# A nanobody against ParE: design review

The starting design is a nanobody (VHH) modelled against a largely helical face of the plasmid stabilization protein ParE from Burkholderiales. All structures and binding effects here are predictions; no binder was made or assayed.

Target sequence: MPFEVHLEKPAQRDLRLAFEWYEAKQTGLGAELLRSVAALVELLSRDPQRFRRGLGAYRSAKLRRFPYALHYRIEGQHVHVLACVHFRQSPDRWPGA

Starting nanobody: QVQLQESGGGLVQAGGSLRLSCAASGYTFSSAVMAWYRQAPGKEREFVAAIVSINLTIYADSVKGRFTISRDNAKNTVYLQMNSLKPEDTAVYYCAAFDSPGDEVQKYWGQGTQVTVSS

Here is the predicted structure of the unmutated complex.
């Protein structure tokens, strides 16, 4: 039975900002970013333990082809995606840090 | 053969509404990113709205609060409800789909539908 994946409001804001940045670079490139996110969310719905747990209950899953990672936690049959952050961003942006 | 077919364009007075539809054939886009772009004469194609299977919608600032994107996966169709239309919304509107069944992103574009808003 697959996990239910929830994009929390901070993660939605992160994705909107990243989308806008890439669309300003090239028409359609932000949409490619969002497609990469959707693919990763589909993977998390089936195998959320695939990515190693860091400090606390949070995990980090890197996107293909884009320098971003989704940060999430698992609660029962639910996956809560709390952030989508660029590599080299400060750890103080991580949820529960 | 994958095809995106837009419909619902036309001539409307300022302040009016239109609903655009984009029907996909030859491919199911339930996991794809669906988007609307538009191009006015003499201008570059610009982003209007996008919808992702993960329950995320994004709008260009110029259309926020006036336009609503939605999708019906059973009908393999995406919609753009356009309210409070302005003459500056006049453009050819293109449906686009972005999918990645493998390592490469596949991009599909419709032929476009004309929207003309008269003052």
């Amino acid at each position: 039975m697959p996990f239910e994946v929830h994009l929390e409001k901070p993660a939605q804001r992160d994705l909107r900002l990243a989308f806008e940045w890439y669309e300003a670079k090239q028409t359609g490139l932000g949409a490619e970013l969002l497609r990469s996110v959707a693919a990763l969310v589909e993977l998390l719905s089936r195998d959320p333990q695939r990515f190693r747990r860091g400090l606390g209950a949070y995990r980090s899953a890197k996107l293909r082809r884009f320098p971003y990672a989704l940060h999430y936690r698992i609660e029962g049959q639910h996956v809560h995606v709390l952030a989508c952050v660029h590599f080299r961003q400060s750890p103080d942006r991580w949820p529960g840090a | 053969q994958v095809q995106l077919q837009e419909s619902g364009g036309g001539l409307v007075q300022a302040g009016g509404s239109l609903r655009l539809s984009c029907a996909a054939s030859g491919y199911t886009f339930s996991s794809a990113v669906m988007a609307w772009y538009r191009q006015a004469p003499g201008k570059e194609r610009e982003f209007v709205a996008a919808i992702v299977s993960i329950n995320l919608t994004i709008y260009a600032d110029s259309v926020k609060g006036r336009f609503t994107i939605s999708r019906d996966n059973a009908k393999n169709t995406v919609y753009l409800q356009m309210n409070s239309l302005k003459p500056e919304d006049t453009a050819v509107y293109y449906c686009a789909a972005f999918d990645s069944p493998g390592d490469e992103v596949q991009k599909y574009w419709g032929q476009g539908t004309q929207v003309t808003v008269s003052s």

Numbering is sequential along each chain, not by an antibody scheme. In CDR1, Val33 rests on target Ala31, Leu34 and Arg35. CDR2 covers a mostly hydrophobic patch, with Ile58 against target Arg16, Phe19 and Leu34. CDR3 lays Phe98 over target Gly28 and Ala31 and forms salt bridges to target Glu32, Arg35 and Arg64.

Each candidate is compared with the parent sequence, the best design so far. Only improvements are carried forward.

## 1. Asn55Val

Asn55Val leaves predicted binding about the same. Neither the polar amide nor the hydrophobic valine finds a stable partner on ParE from this CDR2 position.

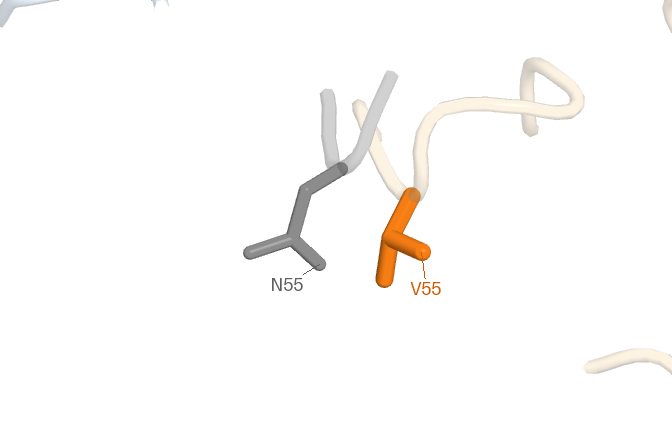
Asn55Val, with the old side chain gray and the new one orange; target residues, blue in the close-ups, are too distant to appear here. Only one of the repeated predictions is pictured each time, with dashes for its possible hydrogen bonds; the text follows the consensus of the predictions, so the two can differ.

## 2. Val33Phe and Val105Asn

Val33Phe with Val105Asn is a far poorer predicted binder. In the parent sequence, Val33 meets target Ala31, Leu34 and Arg35, and Val105 meets target Glu32. The candidate has no reliable placement on ParE. A phenyl ring may be too bulky at position 33, but the two effects cannot be separated.

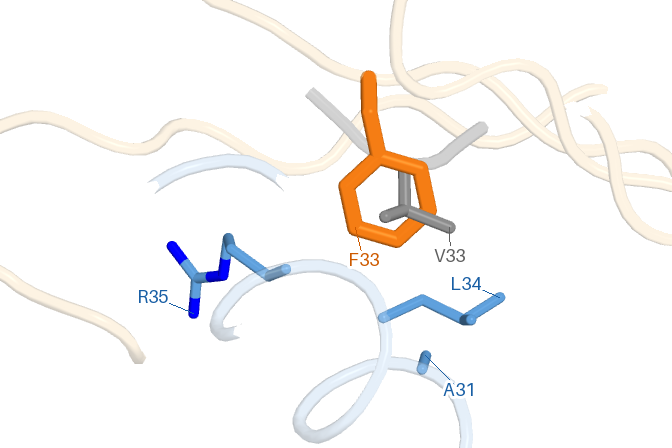
Val33Phe beside target Ala31, Leu34 and Arg35.

## 3. Ser100Trp

With Ser100Trp, the nanobody is a comparable predicted binder. This CDR3 position trades a backbone hydrogen bond with target Arg35 for packing against Ala31, Glu32 and Arg35, perhaps an even exchange.

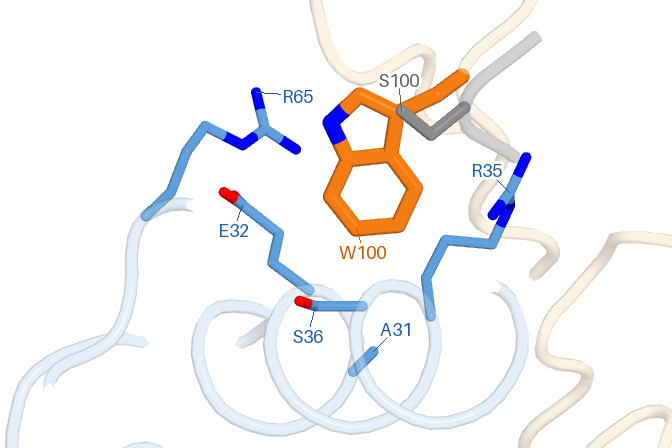
Ser100Trp with target Ala31, Glu32, Arg35, Ser36 and Arg65.

## 4. Phe98Tyr

Phe98Tyr is a better predicted binder and becomes the parent sequence. The ring still covers target Gly28 and Ala31, and now also packs against and hydrogen-bonds to Glu23.

Elsewhere, binder Leu56 reaches target Val37 and binder Tyr59 gains a backbone hydrogen bond with target Arg16. Binder Val33 leaves target Leu34, and binder Asp99 loses its salt bridge to target Arg35. The gain may owe as much to this resettling as to the hydroxyl's own bond.

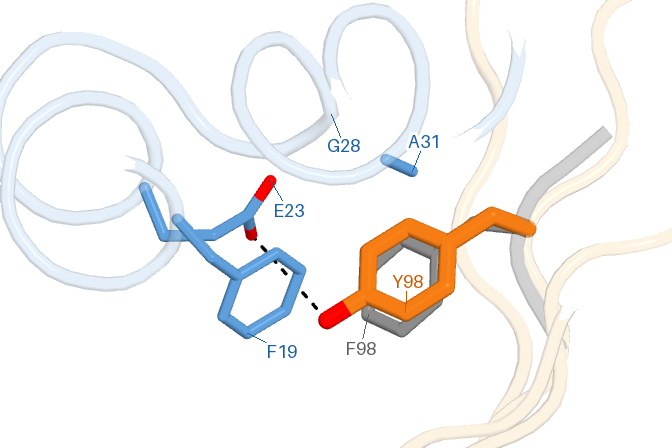
Phe98Tyr, with the old binder overlaid on the new pose, near target Phe19, Glu23, Gly28 and Ala31.

## 5. Ser31Gln

Ser31Gln makes neither a better nor a poorer predicted binder. In CDR1, a glancing contact with target Arg35 becomes a backbone hydrogen bond, and framework Lys64 gains a hydrogen bond to target Gln12. Such bonds may do little more than replace those made with water.

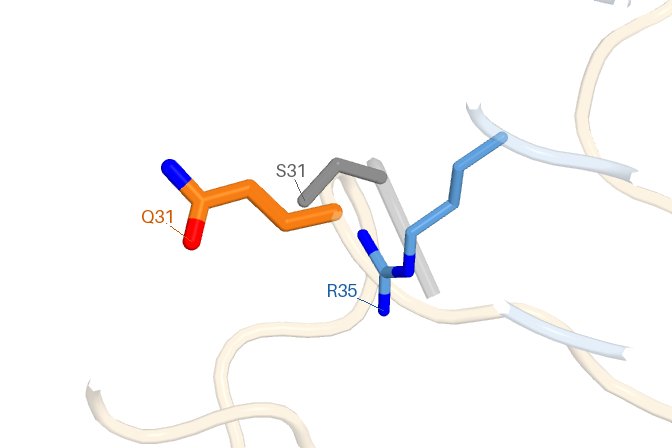
Ser31Gln next to target Arg35.

## 6. Tyr98Arg

Tyr98Arg gives a much poorer predicted binder. Arginine lies against target Ala31 and Glu32, giving up tyrosine's contacts with Glu23 and Gly28. The nanobody shifts: framework Tyr37 picks up target Glu23, but binder Leu56 leaves target Val37 and Ala38. A flexible, charged chain seems a poor replacement for a flat ring here.

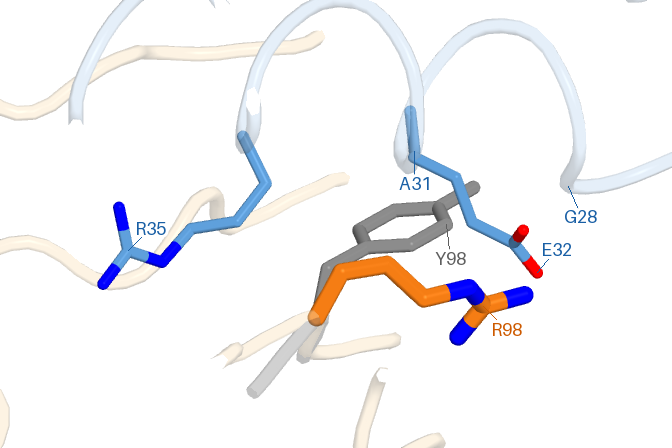
Tyr98Arg, with the old binder overlaid on the new pose, near target Gly28, Ala31, Glu32 and Arg35.

## 7. Asn55Asp and Tyr98Gly

The candidate carrying Asn55Asp and Tyr98Gly is a far poorer predicted binder. Position 55 only grazes ParE before and after, while Gly98 loses the ring's contacts and merely brushes target Arg35. The pose moves, again pulling binder Leu56 off target Val37 and Ala38. Losing the ring is the likelier cause, though the pair does not isolate it.

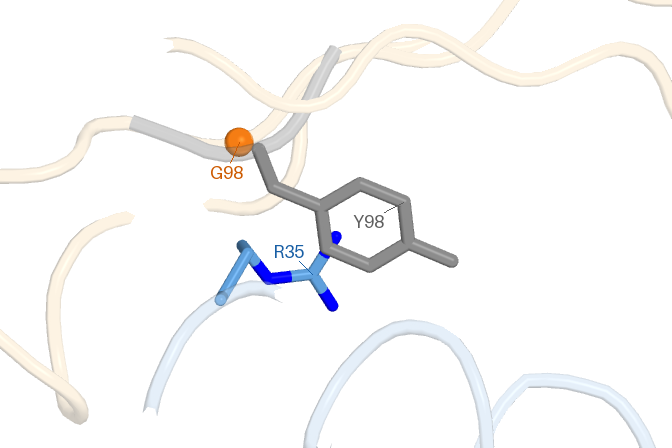
Tyr98Gly, with the old binder overlaid on the new pose, near target Arg35.

## 8. Val105Thr

Val105Thr yields a better predicted binder and joins Tyr98 in the parent sequence. This CDR3 residue keeps its packing against target Gly28 and Glu32 and adds hydrogen bonds to Glu32 and Arg35. Threonine has nearly valine's shape, so it probably preserves the fit while offering a hydroxyl to these charged neighbours.

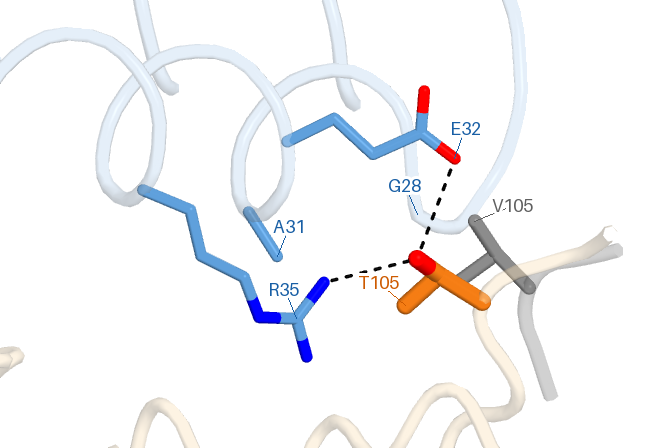
Val105Thr among target Gly28, Ala31, Glu32 and Arg35.

## 9. Asn55Val and Leu56Val

Together, Asn55Val and Leu56Val make a better predicted binder, and both are kept. Position 55 goes from skimming target Leu7 to packing against Val5 and Val41. Position 56 retains target Val37 and Ala38 and exchanges Leu7 for Val41. Binder Thr57 gains a backbone hydrogen bond with target Gln12.

Asn55Val alone made no difference in the starting design, so the shorter residue at 56 may help seat it on this hydrophobic patch, although the parent sequence has also changed.

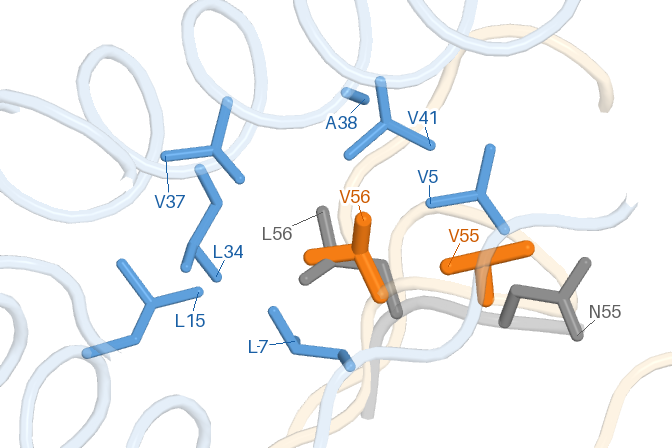
Asn55Val and Leu56Val facing target Val5, Leu7, Val37, Ala38 and Val41.

## 10. Val33Thr and Ile58Pro

Combining Val33Thr with Ile58Pro produces a far poorer predicted binder. Thr33 keeps target Ala31 but loses Leu34 and Arg35. Pro58 keeps target Arg16 and Leu34 but loses Leu15 and Phe19, and binder Thr57 loses its backbone bond. Proline may both reduce hydrophobic cover and distort CDR2, but either substitution could contribute.

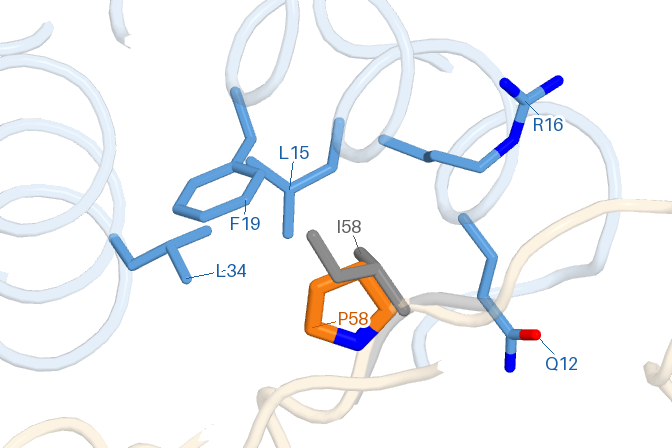
Ile58Pro with target Gln12, Leu15, Arg16, Phe19 and Leu34.

## 11. Thr57Ile

Thr57Ile is about as good a predicted binder as the parent sequence. The backbone hydrogen bond with target Gln12 fades to a marginal contact, suggesting that this bond is dispensable.

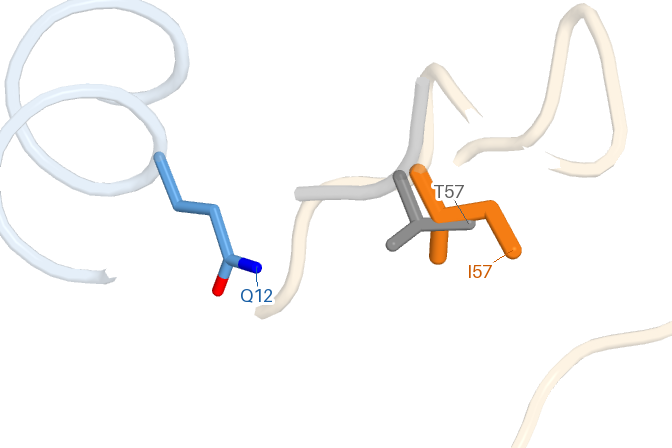
Thr57Ile beside target Gln12.

## 12. Val55Thr

Val55Thr has no clear effect on predicted binding. Threonine sits against target Val5 and Val41 as valine does, although binder Thr57 loses its bond to target Gln12. A small branched shape may matter more here than strict hydrophobicity.

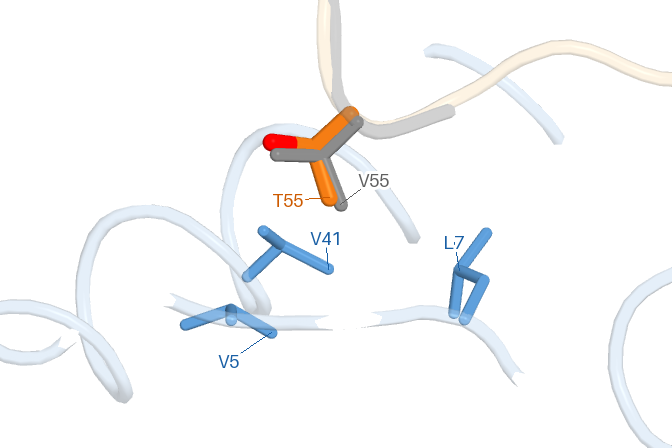
Val55Thr near target Val5, Leu7 and Val41.

## 13. Tyr98Phe

The reversion Tyr98Phe is a similar predicted binder, so tyrosine stays. The hydrogen bond to target Glu23 disappears, but the ring still contacts Glu23, Gly28 and Ala31. In this parent sequence, aromatic packing appears to be enough without the hydroxyl.

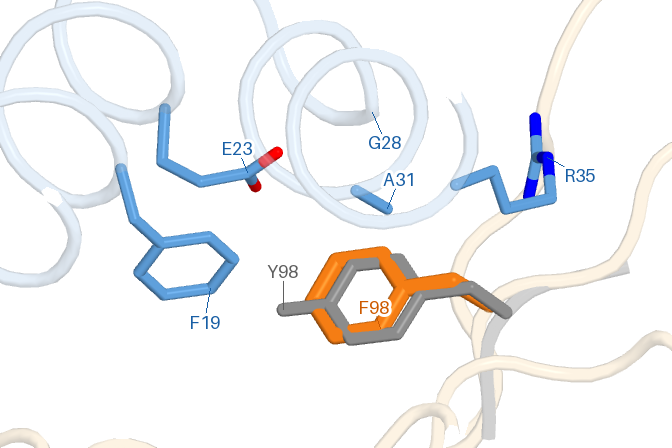
Tyr98Phe with target Phe19, Glu23, Gly28, Ala31 and Arg35.

## 14. Val52Phe and Asp99Ile

Val52Phe plus Asp99Ile leaves predicted binding roughly level. In CDR2, Phe52 keeps target Ala38 and trades Leu34 for Arg35. Binder Val56 moves from target Val37 to Leu34, possibly compensating. Position 99 has no lasting contact with ParE in either form.

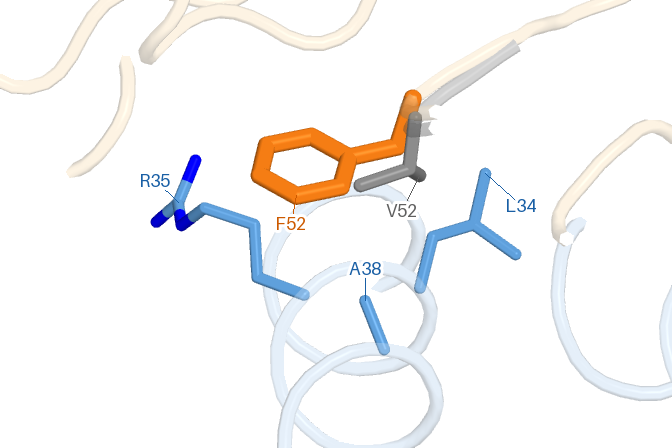
Val52Phe beside target Leu34, Arg35 and Ala38.

## 15. Val33Ala

Val33Ala gives a comparable predicted binder. Alanine keeps target Ala31 but loses Leu34 and Arg35. Binder Val52 takes up target Arg35, and binder Lys107 forms a salt bridge with target Glu23. Thr33 lost the same contacts in candidate 10, which points toward Pro58 as the main problem there.

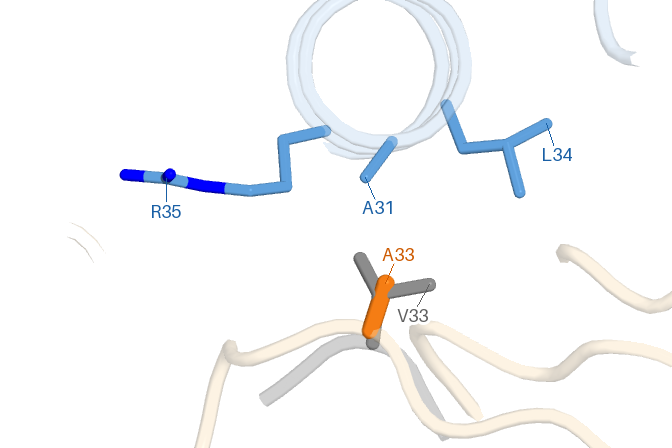
Val33Ala facing target Ala31, Leu34 and Arg35.

## 16. Val52Leu and Lys107Thr

With Val52Leu and Lys107Thr, the candidate is a poorer predicted binder. Leu52 adds target Arg35 to Leu34 and Ala38, and position 107 in CDR3 still touches target Thr27, so the direct contacts do not explain the decline. Indirect losses may matter: binder Val56, Thr57 and Thr105 give up interactions with target Val37, Gln12 and Glu32, respectively.

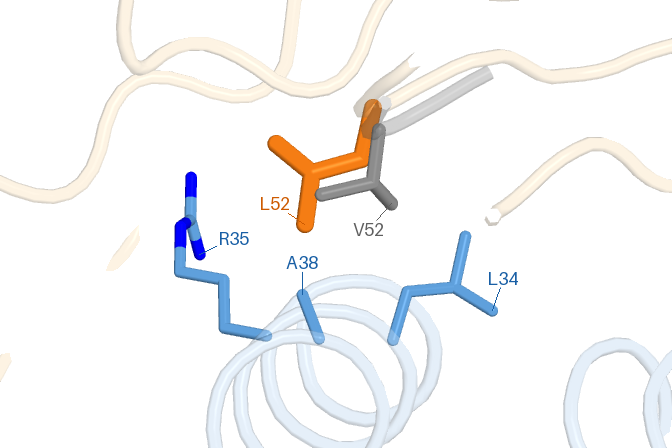
Val52Leu near target Leu34, Arg35 and Ala38.

## 17. Asp99Trp and Ser100Asp

Asp99Trp with Ser100Asp is no better or poorer as a predicted binder. Even tryptophan finds no consistent partner from position 99. Asp100 loses serine's hydrogen bond to target Arg35 and only skims it, despite their opposite charges.

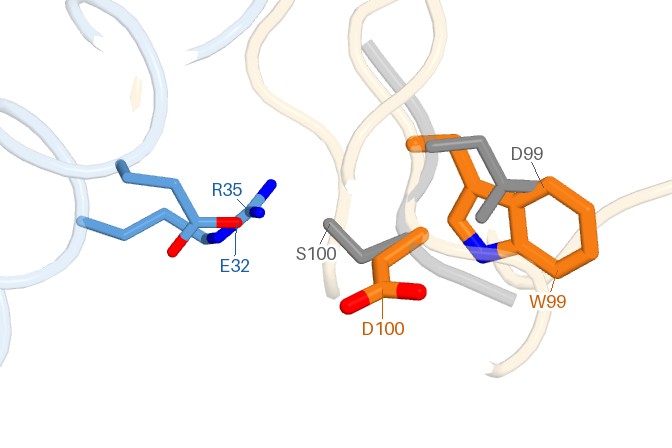
Asp99Trp and Ser100Asp with target Glu32 and Arg35.

## 18. Val52Tyr and Ser100Lys

After Val52Tyr and Ser100Lys, predicted binding is essentially unchanged. Tyr52 contacts target Arg35 and Ala38 and leaves Leu34, as phenylalanine does. Lys100 replaces the hydrogen bond to target Arg35 with a salt bridge to Glu32, but approaches target Arg65, whose positive charge may offset the benefit.

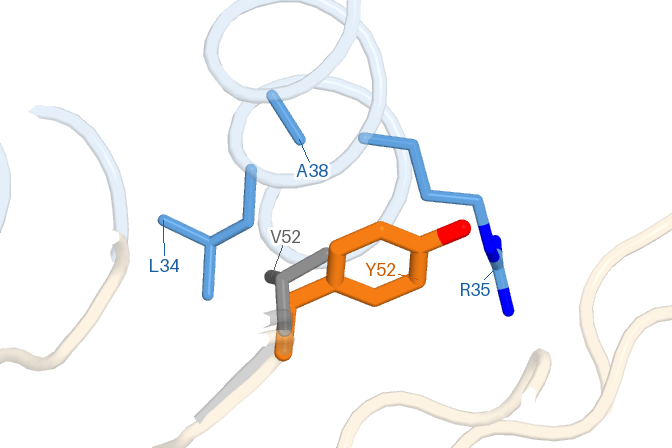
Val52Tyr alongside target Leu34, Arg35 and Ala38.

## 19. Ile58Trp and Glu104Asn

Ile58Trp with Glu104Asn is a much poorer predicted binder, and no dependable pose emerges. In the parent sequence, Ile58 nestles among target Leu15, Arg16, Phe19 and Leu34, whereas Glu104 in CDR3 has no stable contact. Crowding by tryptophan is therefore the more plausible cause, though it is not isolated.

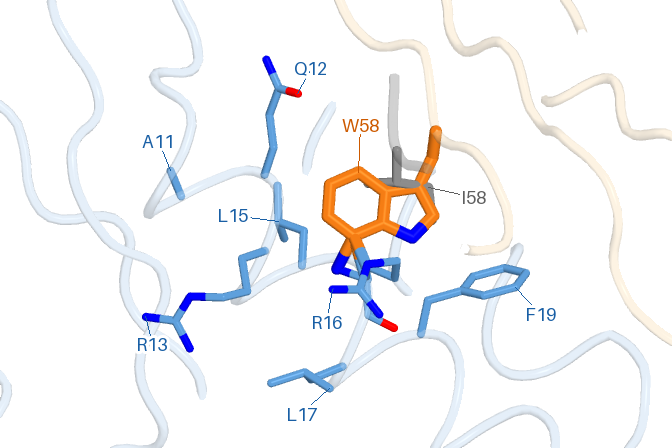
Ile58Trp among target Gln12, Leu15, Arg16 and Phe19.

## The resulting design

The best design is candidate 9, which carries Asn55Val, Leu56Val, Phe98Tyr and Val105Thr. It is a far better predicted binder than the starting nanobody, with a confidently modelled interface.

Final sequence: QVQLQESGGGLVQAGGSLRLSCAASGYTFSSAVMAWYRQAPGKEREFVAAIVSIVVTIYADSVKGRFTISRDNAKNTVYLQMNSLKPEDTAVYYCAAYDSPGDETQKYWGQGTQVTVSS

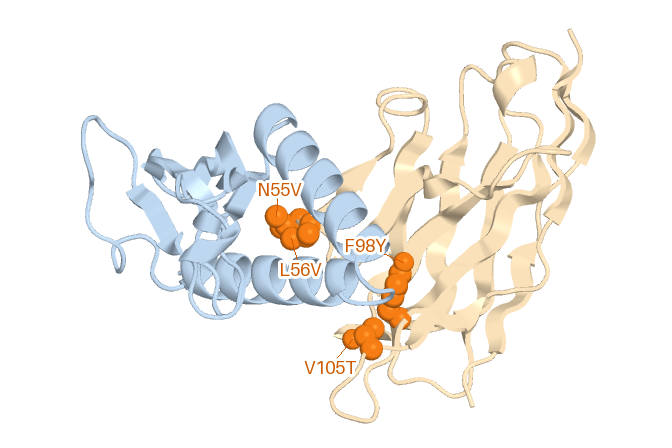
The final complex, with ParE pale blue, the nanobody pale orange and the substituted side chains as orange spheres.

## What ParE wants from a binder

The predictions favor compact side chains on ParE's hydrophobic patch: binder Val55 and Val56 around target Val41, and binder Ile58 against target Leu15, Phe19 and Leu34. In CDR3, they favor tyrosine or phenylalanine at 98 over target Gly28 and Ala31, and threonine at 105 to hydrogen-bond with target Glu32 and Arg35. Valine or alanine suits binder position 33.

The substitutions tried at binder positions 31, 57, 99 and 100 bring no predicted gain, nor do aromatic rings at 52. The clearest thing to avoid is losing the ring at 98. On the less certain evidence of paired substitutions, the predictions also disfavor proline or tryptophan at 58, phenylalanine at 33, and Val52Leu combined with Lys107Thr.